# An antibody Fv against a Micromonosporaceae monooxygenase

The target is an antibiotic biosynthesis monooxygenase from Micromonosporaceae, or possibly one domain of it. The site spans a helical stretch, neighbouring strands and a proline-containing loop. All structures and binding effects here are computed, and nothing has been measured.

Target sequence: MAFIQIIEYQTDQPDAVQALADQMRSESEASGTAPRFTTLVRGKDRDKANSYVTIVEFPTYADAEASNDDPQVQAFAAAMQNLATAPPRFLNLDVIDRYPA

Starting Fv: VH: EVQLVESGPALVKPTQTLTLTCSFSGFSLSSGIVAASWIRQPPGKALEWLALIQILPDGDYITYSSSLKTRLTISKDTSKSQVVLTMTNMDPVDTATYYCARTKNYLVNGSYFFDLWGRGTLVTVSS VL: QPVLTQPPSASGTPGQRVTISCSGSSSNIGYYGVSWYQQVPGTAPKLLIYGNDKRPSGVPDRFSGSKSATSASLAISGLQSEDEADYYCAALDISGKGGIVFGGGTKLTVL

Modelled complex:
Amino acid sequence: MAFIQIIEYQTDQPDAVQALADQMRSESEASGTAPRFTTLVRGKDRDKANSYVTIVEFPTYADAEASNDDPQVQAFAAAMQNLATAPPRFLNLDVIDRYPA
Amino acid sequence: EVQLVESGPALVKPTQTLTLTCSFSGFSLSSGIVAASWIRQPPGKALEWLALIQILPDGDYITYSSSLKTRLTISKDTSKSQVVLTMTNMDPVDTATYYCARTKNYLVNGSYFFDLWGRGTLVTVSS
Amino acid sequence: QPVLTQPPSASGTPGQRVTISCSGSSSNIGYYGVSWYQQVPGTAPKLLIYGNDKRPSGVPDRFSGSKSATSASLAISGLQSEDEADYYCAALDISGKGGIVFGGGTKLTVL
Repeated sequence: MAFIQIIEYQTDQPDAVQALADQMRSESEASGTAPRFTTLVRGKDRDKANSYVTIVEFPTYADAEASNDDPQVQAFAAAMQNLATAPPRFLNLDVIDRYPA
Repeated sequence: EVQLVESGPALVKPTQTLTLTCSFSGFSLSSGIVAASWIRQPPGKALEWLALIQILPDGDYITYSSSLKTRLTISKDTSKSQVVLTMTNMDPVDTATYYCARTKNYLVNGSYFFDLWGRGTLVTVSS
Repeated sequence: QPVLTQPPSASGTPGQRVTISCSGSSSNIGYYGVSWYQQVPGTAPKLLIYGNDKRPSGVPDRFSGSKSATSASLAISGLQSEDEADYYCAALDISGKGGIVFGGGTKLTVL
């Protein structure tokens, strides 16, 4: 069963967050290692200042759990703590329907 | 074997500043992402978290108990594998066993947890 | 008053199942994982559960954790005399700009 994590965060430094995300992608591409997630989308909340959302989909919940042990993921999360103005909020979802398939 | 050992004075007078040191052995504070917390426990009472430092290459992440933050400073000395807590203006109500603990973050649900604890050090604040 | 509320005491007889609750809010347990600690009198706390339901190596599988909405529960099955201890829950709390909070603790007595 596919799994989606929604990460709600706030930052005054969106360009620094983008640079951090770009660095992680560049390192993954250089290593030739496929990411554990199938989709990652980042958006800005239209109604709340400085508010952003990351939506990441994994093939299974176990893939999301395994990503917790990846040093790159741990390093990204640690760097985000100094860029976010508050701890992020997490929603963990089992995918029950998708359109288009 | 990874160990944490707290050190500092057993007795402090009211108004004095307390300095506690947490020494890590069995690994290096500079060998990756490491986090430590200070937690205290007054005799016969509940645990109270005080401060956290997560050591990062590009600047540490530090957070404090909101009720005590004006009195607390947490810092590191990576050359000595130590984390240091300073607490100003001590009062008899601050009498407690002070623990340091290795702190980890389970990213799936944002769970900070303390997987390795020192034995603690009793600090008595008395005139 | 602790931000996370636990019953001050619990009891059971050997072999029984006992549960200890930890009540929080949307500023802590509602969005963040819970950890549980055992403290035998005169000793430092020991991690039992992290991430709501994960057991670290060396913790017996008769200890289990769960979470529903803004509350968490620690269950101890097959209760043994050595389980007599104080038990604490903990979680991140954003009402205080992202500090960690402990419950008030539960003294478990094995009768």

Numbering is sequential along each chain. Initially, the heavy-chain loops lie mainly against the target's helices, while the light chain covers target Pro87 to Phe90 and forms a salt bridge with target Glu65.

## 1. Heavy-chain I33V

Heavy-chain I33V, in CDR-H1, leaves computed binding about level with the starting design. Valine keeps isoleucine's packing on target Ala75 and Ala78 and adds Gln74, so either branched side chain appears to suit this shallow patch. Isoleucine stays.

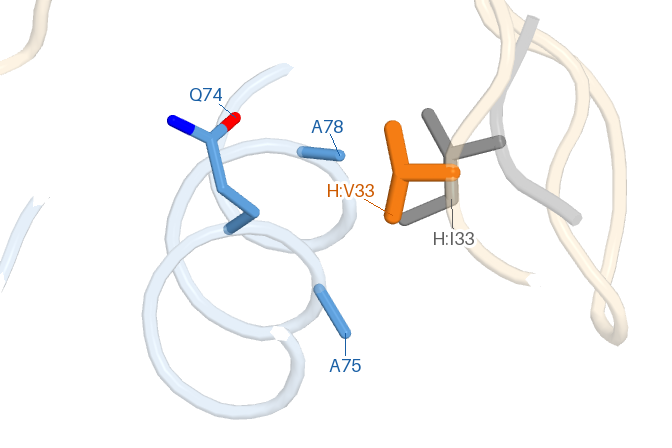
Heavy-chain I33V beside target Gln74, Ala75 and Ala78, with the old side chain gray, the new one orange and target residues blue. Dashes in these pictures mark polar contacts in a single prediction; only those that persist from model to model count as bonds in the text.

## 2. Heavy-chain L107I

In CDR-H3, heavy-chain L107I makes no appreciable predicted difference and is not kept. The backbone hydrogen bond to target Asn68 and packing on Val73 persist. Branching nearer the backbone trades contact with target Gln74 and Ala77 for packing on Asn68.

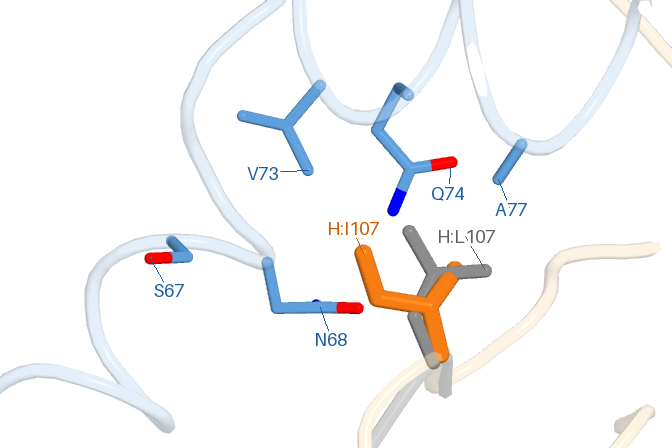
Heavy-chain L107I among target Ser67, Asn68, Val73, Gln74 and Ala77.

## 3. Heavy-chain D60L

The heavy-chain D60L variant is a poorer predicted binder. This CDR-H2 aspartate only grazes target Asn82, whereas leucine's backbone hydrogen-bonds to it. The contacts do not explain the loss, though exposing a hydrophobic side chain may be costly.

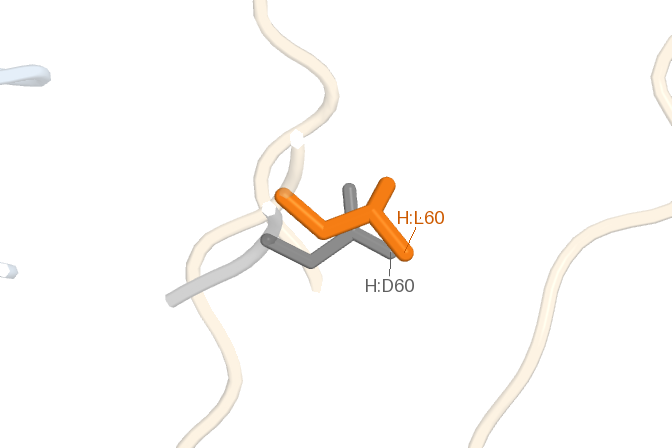
Heavy-chain D60L, with no target residue close enough to draw.

## 4. Heavy-chain N105F

Computed binding goes down with heavy-chain N105F. Asparagine makes little contact from CDR-H3, while phenylalanine packs on target Ala77 and makes backbone hydrogen bonds to Asn68 and Gln74. However, the pose shifts and heavy-chain Leu107 loses its packing on target Gln74 and Ala77, suggesting that the ring crowds its neighbour in this arrangement.

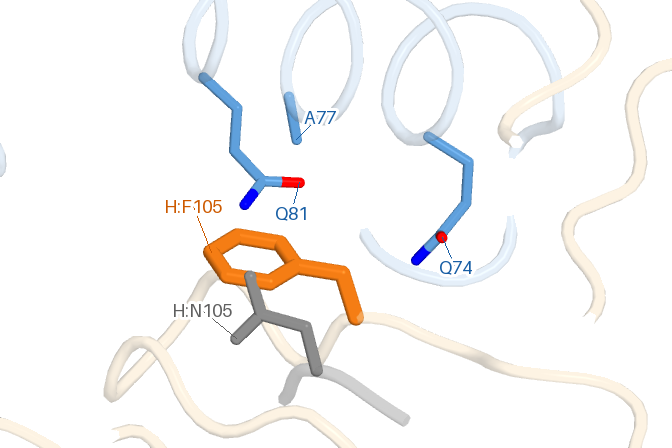
Heavy-chain N105F near target Gln74, Ala77 and Gln81.

## 5. Heavy-chain L107M

Heavy-chain L107M is expected to reduce affinity. Methionine retains all of leucine's contacts and adds packing on target Asn68, so no missing contact accounts for the result. Its flexible, unbranched side chain may cost more to hold in place.

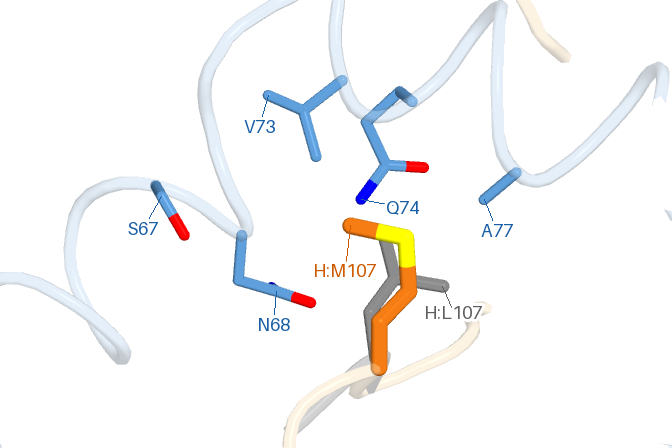
Heavy-chain L107M among target Ser67, Asn68, Val73, Gln74 and Ala77.

## 6. Heavy-chain L56Q

Heavy-chain L56Q brings a predicted gain and becomes the best design so far. Leucine in this CDR-H2 position only packs on target Ala78. Glutamine keeps that contact and hydrogen-bonds to the alanine's backbone, so an amide plausibly suits a helix surface where small side chains leave the backbone accessible.

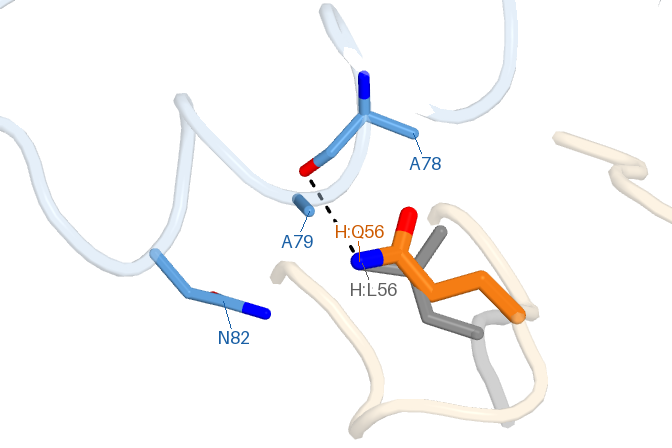
Heavy-chain L56Q beside target Ala78, Ala79 and Asn82.

## 7. Light-chain G98A

With light-chain G98A, in CDR-L3, computed binding is essentially unchanged. The added methyl turns a glancing contact with target Pro87 into packing, perhaps too small an addition to matter. Glycine remains.

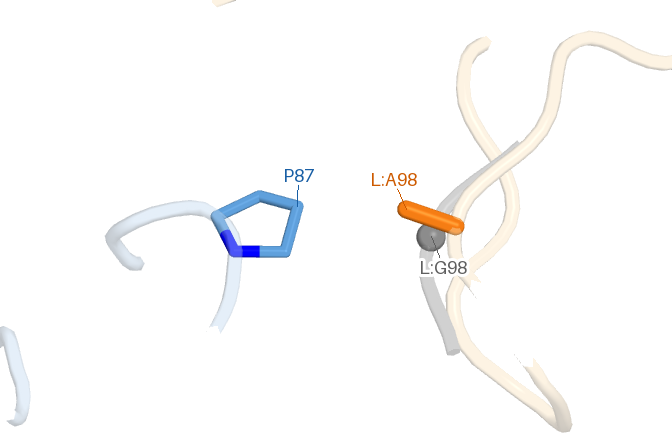
Light-chain G98A next to target Pro87.

## 8. Light-chain Y32W

The light-chain Y32W variant is predicted to bind about as well as the best design so far and is set aside. Like the CDR-L1 tyrosine, tryptophan packs on target Pro88 and Phe90 and hydrogen-bonds to the Pro88 backbone. It also reaches target Pro87 and Arg89, but tyrosine's smaller ring seems sufficient.

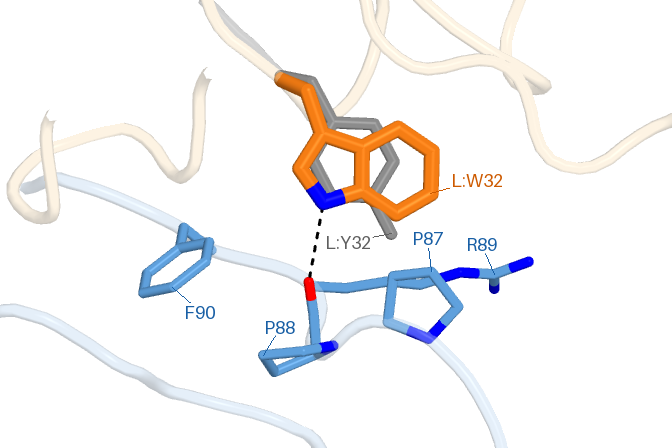
Light-chain Y32W against target Pro87, Pro88, Arg89 and Phe90.

## 9. Light-chain I94D

Light-chain I94D is expected to enhance affinity and joins heavy-chain L56Q in the best design so far. Aspartate preserves isoleucine's packing from CDR-L3 on target Pro87 and adds a salt bridge with Arg89. The charge pairing probably outweighs the hydrogen bond that light-chain Tyr31 loses to the same arginine.

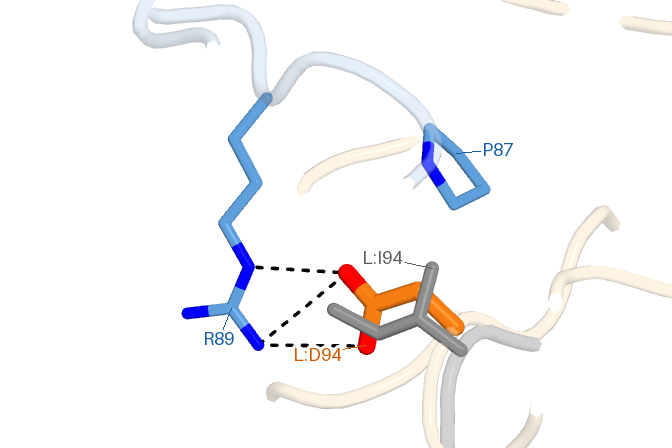
Light-chain I94D beside target Pro87 and Arg89.

## 10. Heavy-chain Y106R

A predicted loss follows heavy-chain Y106R in CDR-H3. Tyrosine hydrogen-bonds to target Glu65 and packs on Asn68. Arginine keeps the packing, bonds to the Glu65 backbone and forms a salt bridge with target Asp69. Heavy-chain Val108 gains contacts, but heavy-chain Ile33 and Leu107 lose some helix packing, which may outweigh the new charge pair.

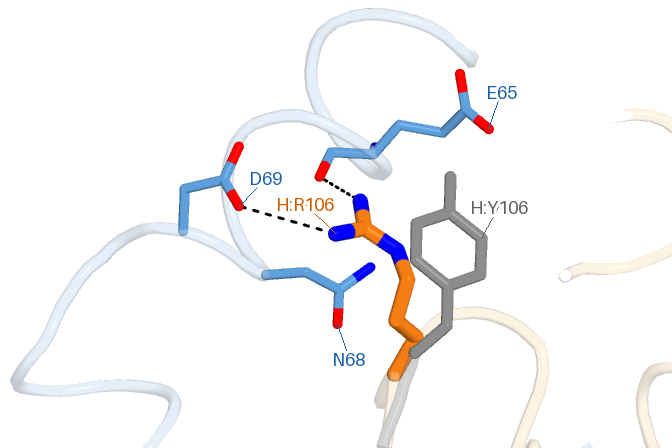
Heavy-chain Y106R near target Glu65, Asn68 and Asp69.

## 11. Heavy-chain N109M

Heavy-chain N109M yields a poorer predicted binder. Both side chains only brush target Phe90 and Asn92 from CDR-H3, with methionine also skimming target Tyr61. The added hydrophobic bulk apparently finds no pocket, and heavy-chain Ile33 loses contact with target Ala75.

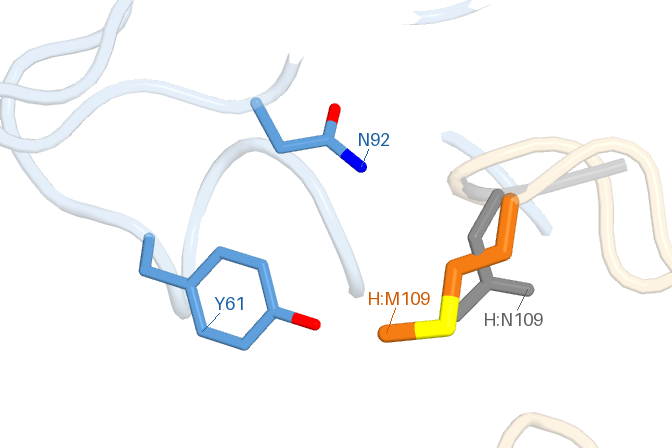
Heavy-chain N109M near target Tyr61 and Asn92.

## 12. Heavy-chain I33V

Repeated on the best design so far, heavy-chain I33V is again neutral in the prediction. Valine now packs only on target Ala78, suggesting that isoleucine's contact with Ala75 contributes little. Isoleucine is retained.

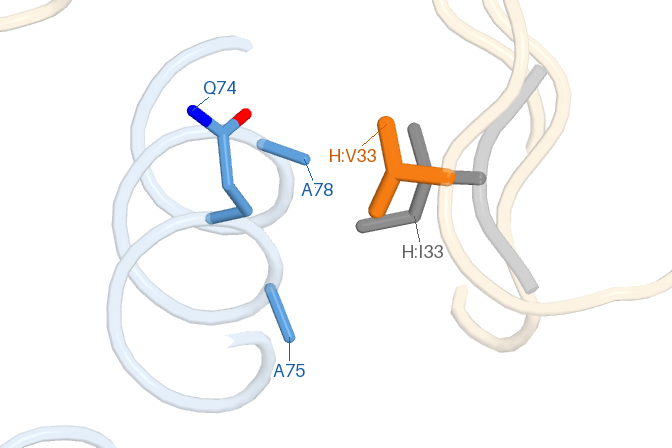
Heavy-chain I33V beside target Gln74, Ala75 and Ala78.

## 13. Heavy-chain D60Q and Y61R, light-chain D94S

Combining heavy-chain D60Q and Y61R with light-chain D94S causes a large predicted loss. Heavy-chain Gln60 remains peripheral, while Arg61 keeps tyrosine's packing on target Gln81 and Asn82 and bonds to the Gln81 backbone. Light-chain Ser94 gives up the salt bridge with target Arg89. Heavy-chain Gln56 and Gly59 also lose their hydrogen bonds, and Ile33 its packing on target Ala78. The damage spans both chains and cannot be assigned to one mutation.

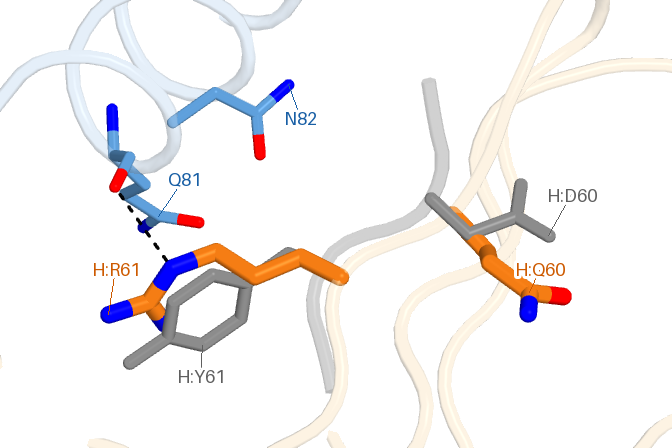
Heavy-chain Y61R and D60Q near target Gln81 and Asn82.

## 14. Heavy-chain N105F

On the best design so far, heavy-chain N105F leaves computed binding roughly steady and is not adopted. Unlike the loosely engaged asparagine, phenylalanine packs on target Phe90 and makes a backbone hydrogen bond to Gln74. Heavy-chain Leu107 keeps its contacts this time, which may explain why the ring is tolerated.

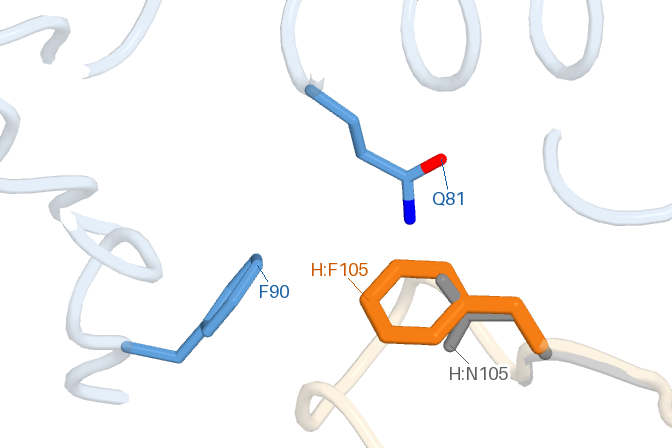
Heavy-chain N105F near target Gln81 and Phe90.

## 15. Heavy-chain G59N

Heavy-chain G59N gives neither a predicted gain nor a loss, so glycine stays. This CDR-H2 position bonds to target Asn82 through its backbone, which asparagine does equally well without adding a side-chain contact.

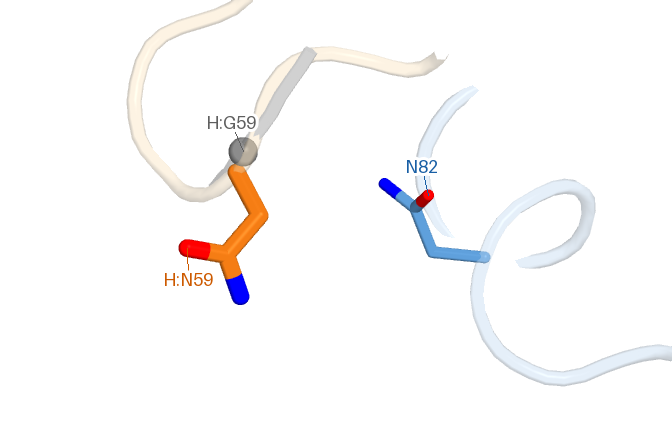
Heavy-chain G59N beside target Asn82.

## 16. Heavy-chain G59N, N105F and L107V

Computed binding goes up with heavy-chain G59N, N105F and L107V together, and all are kept. Heavy-chain Asn59 preserves the backbone bond to target Asn82. Heavy-chain Phe105 packs on both target Ala77 and Phe90, with a backbone bond to Gln74. Heavy-chain Val107 gives up leucine's packing on target Gln74 and Ala77, sits against Asn68 and Val73, and adds a backbone bond to Gln5 alongside that to Asn68.

Elsewhere, heavy-chain Asp60 and light-chain Tyr31 gain backbone hydrogen bonds, while heavy-chain Gln54, Gln56 and Tyr106 lose their hydrogen bonds. The smaller valine may make room for the ring, but L107V is never tested alone, so the credit belongs to the combination.

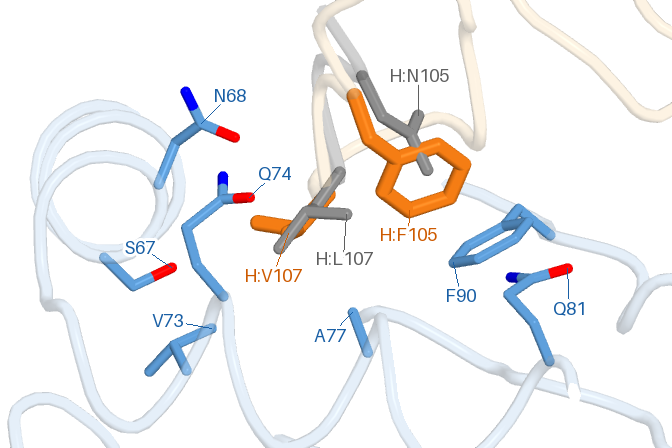
Heavy-chain L107V and N105F among target Ser67, Asn68, Val73, Gln74, Ala77, Gln81 and Phe90.

## What the predictions favor

The best design overall carries heavy-chain L56Q, G59N, N105F and L107V with light-chain I94D. It is a far better predicted binder than the start, with a confidently modelled interface.

Final Fv: VH: EVQLVESGPALVKPTQTLTLTCSFSGFSLSSGIVAASWIRQPPGKALEWLALIQIQPDNDYITYSSSLKTRLTISKDTSKSQVVLTMTNMDPVDTATYYCARTKFYVVNGSYFFDLWGRGTLVTVSS VL: QPVLTQPPSASGTPGQRVTISCSGSSSNIGYYGVSWYQQVPGTAPKLLIYGNDKRPSGVPDRFSGSKSATSASLAISGLQSEDEADYYCAALDDSGKGGIVFGGGTKLTVL

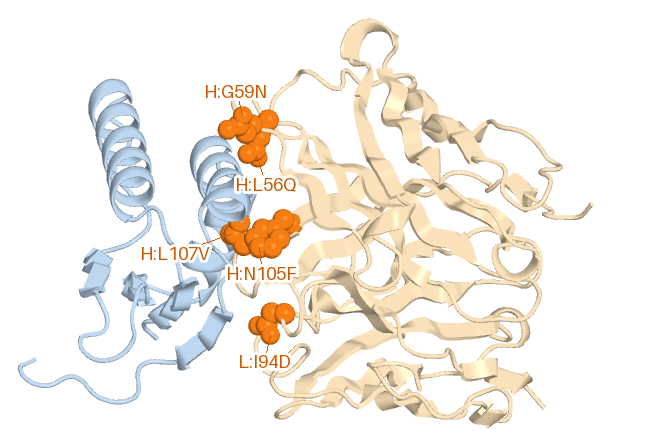
The final complex, with the target pale blue, the binder pale orange and side chains that differ from the start as orange spheres.

Around target Pro87 to Phe90, the predictions favor an acidic side chain at light-chain 94 to pair with Arg89, and an aromatic at light-chain 32 that can hydrogen-bond to the loop backbone. Light-chain Lys54 supplies the opposite charge for target Glu65, though it is never varied.

Along the helices, they favor a branched hydrophobic residue at heavy-chain 33 and glutamine over leucine at heavy-chain 56, even though its hydrogen bond does not survive in the final model. CDR-H3 fits best with a compact, branched residue at 107 beside phenylalanine at 105, a pairing tested only with heavy-chain Asn59. Backbone hydrogen bonds from heavy-chain 59, 60, 105, 107 and 108 engage target Gln5, Asn68, Gln74, Asn82 and Asn92, so loop shape likely matters as much as side-chain choice.

The predictions argue against methionine at heavy-chain 107 or 109, leucine at 60 and arginine at 106. Extra contacts alone are a poor guide on this surface, particularly when they come at the expense of neighbouring packing.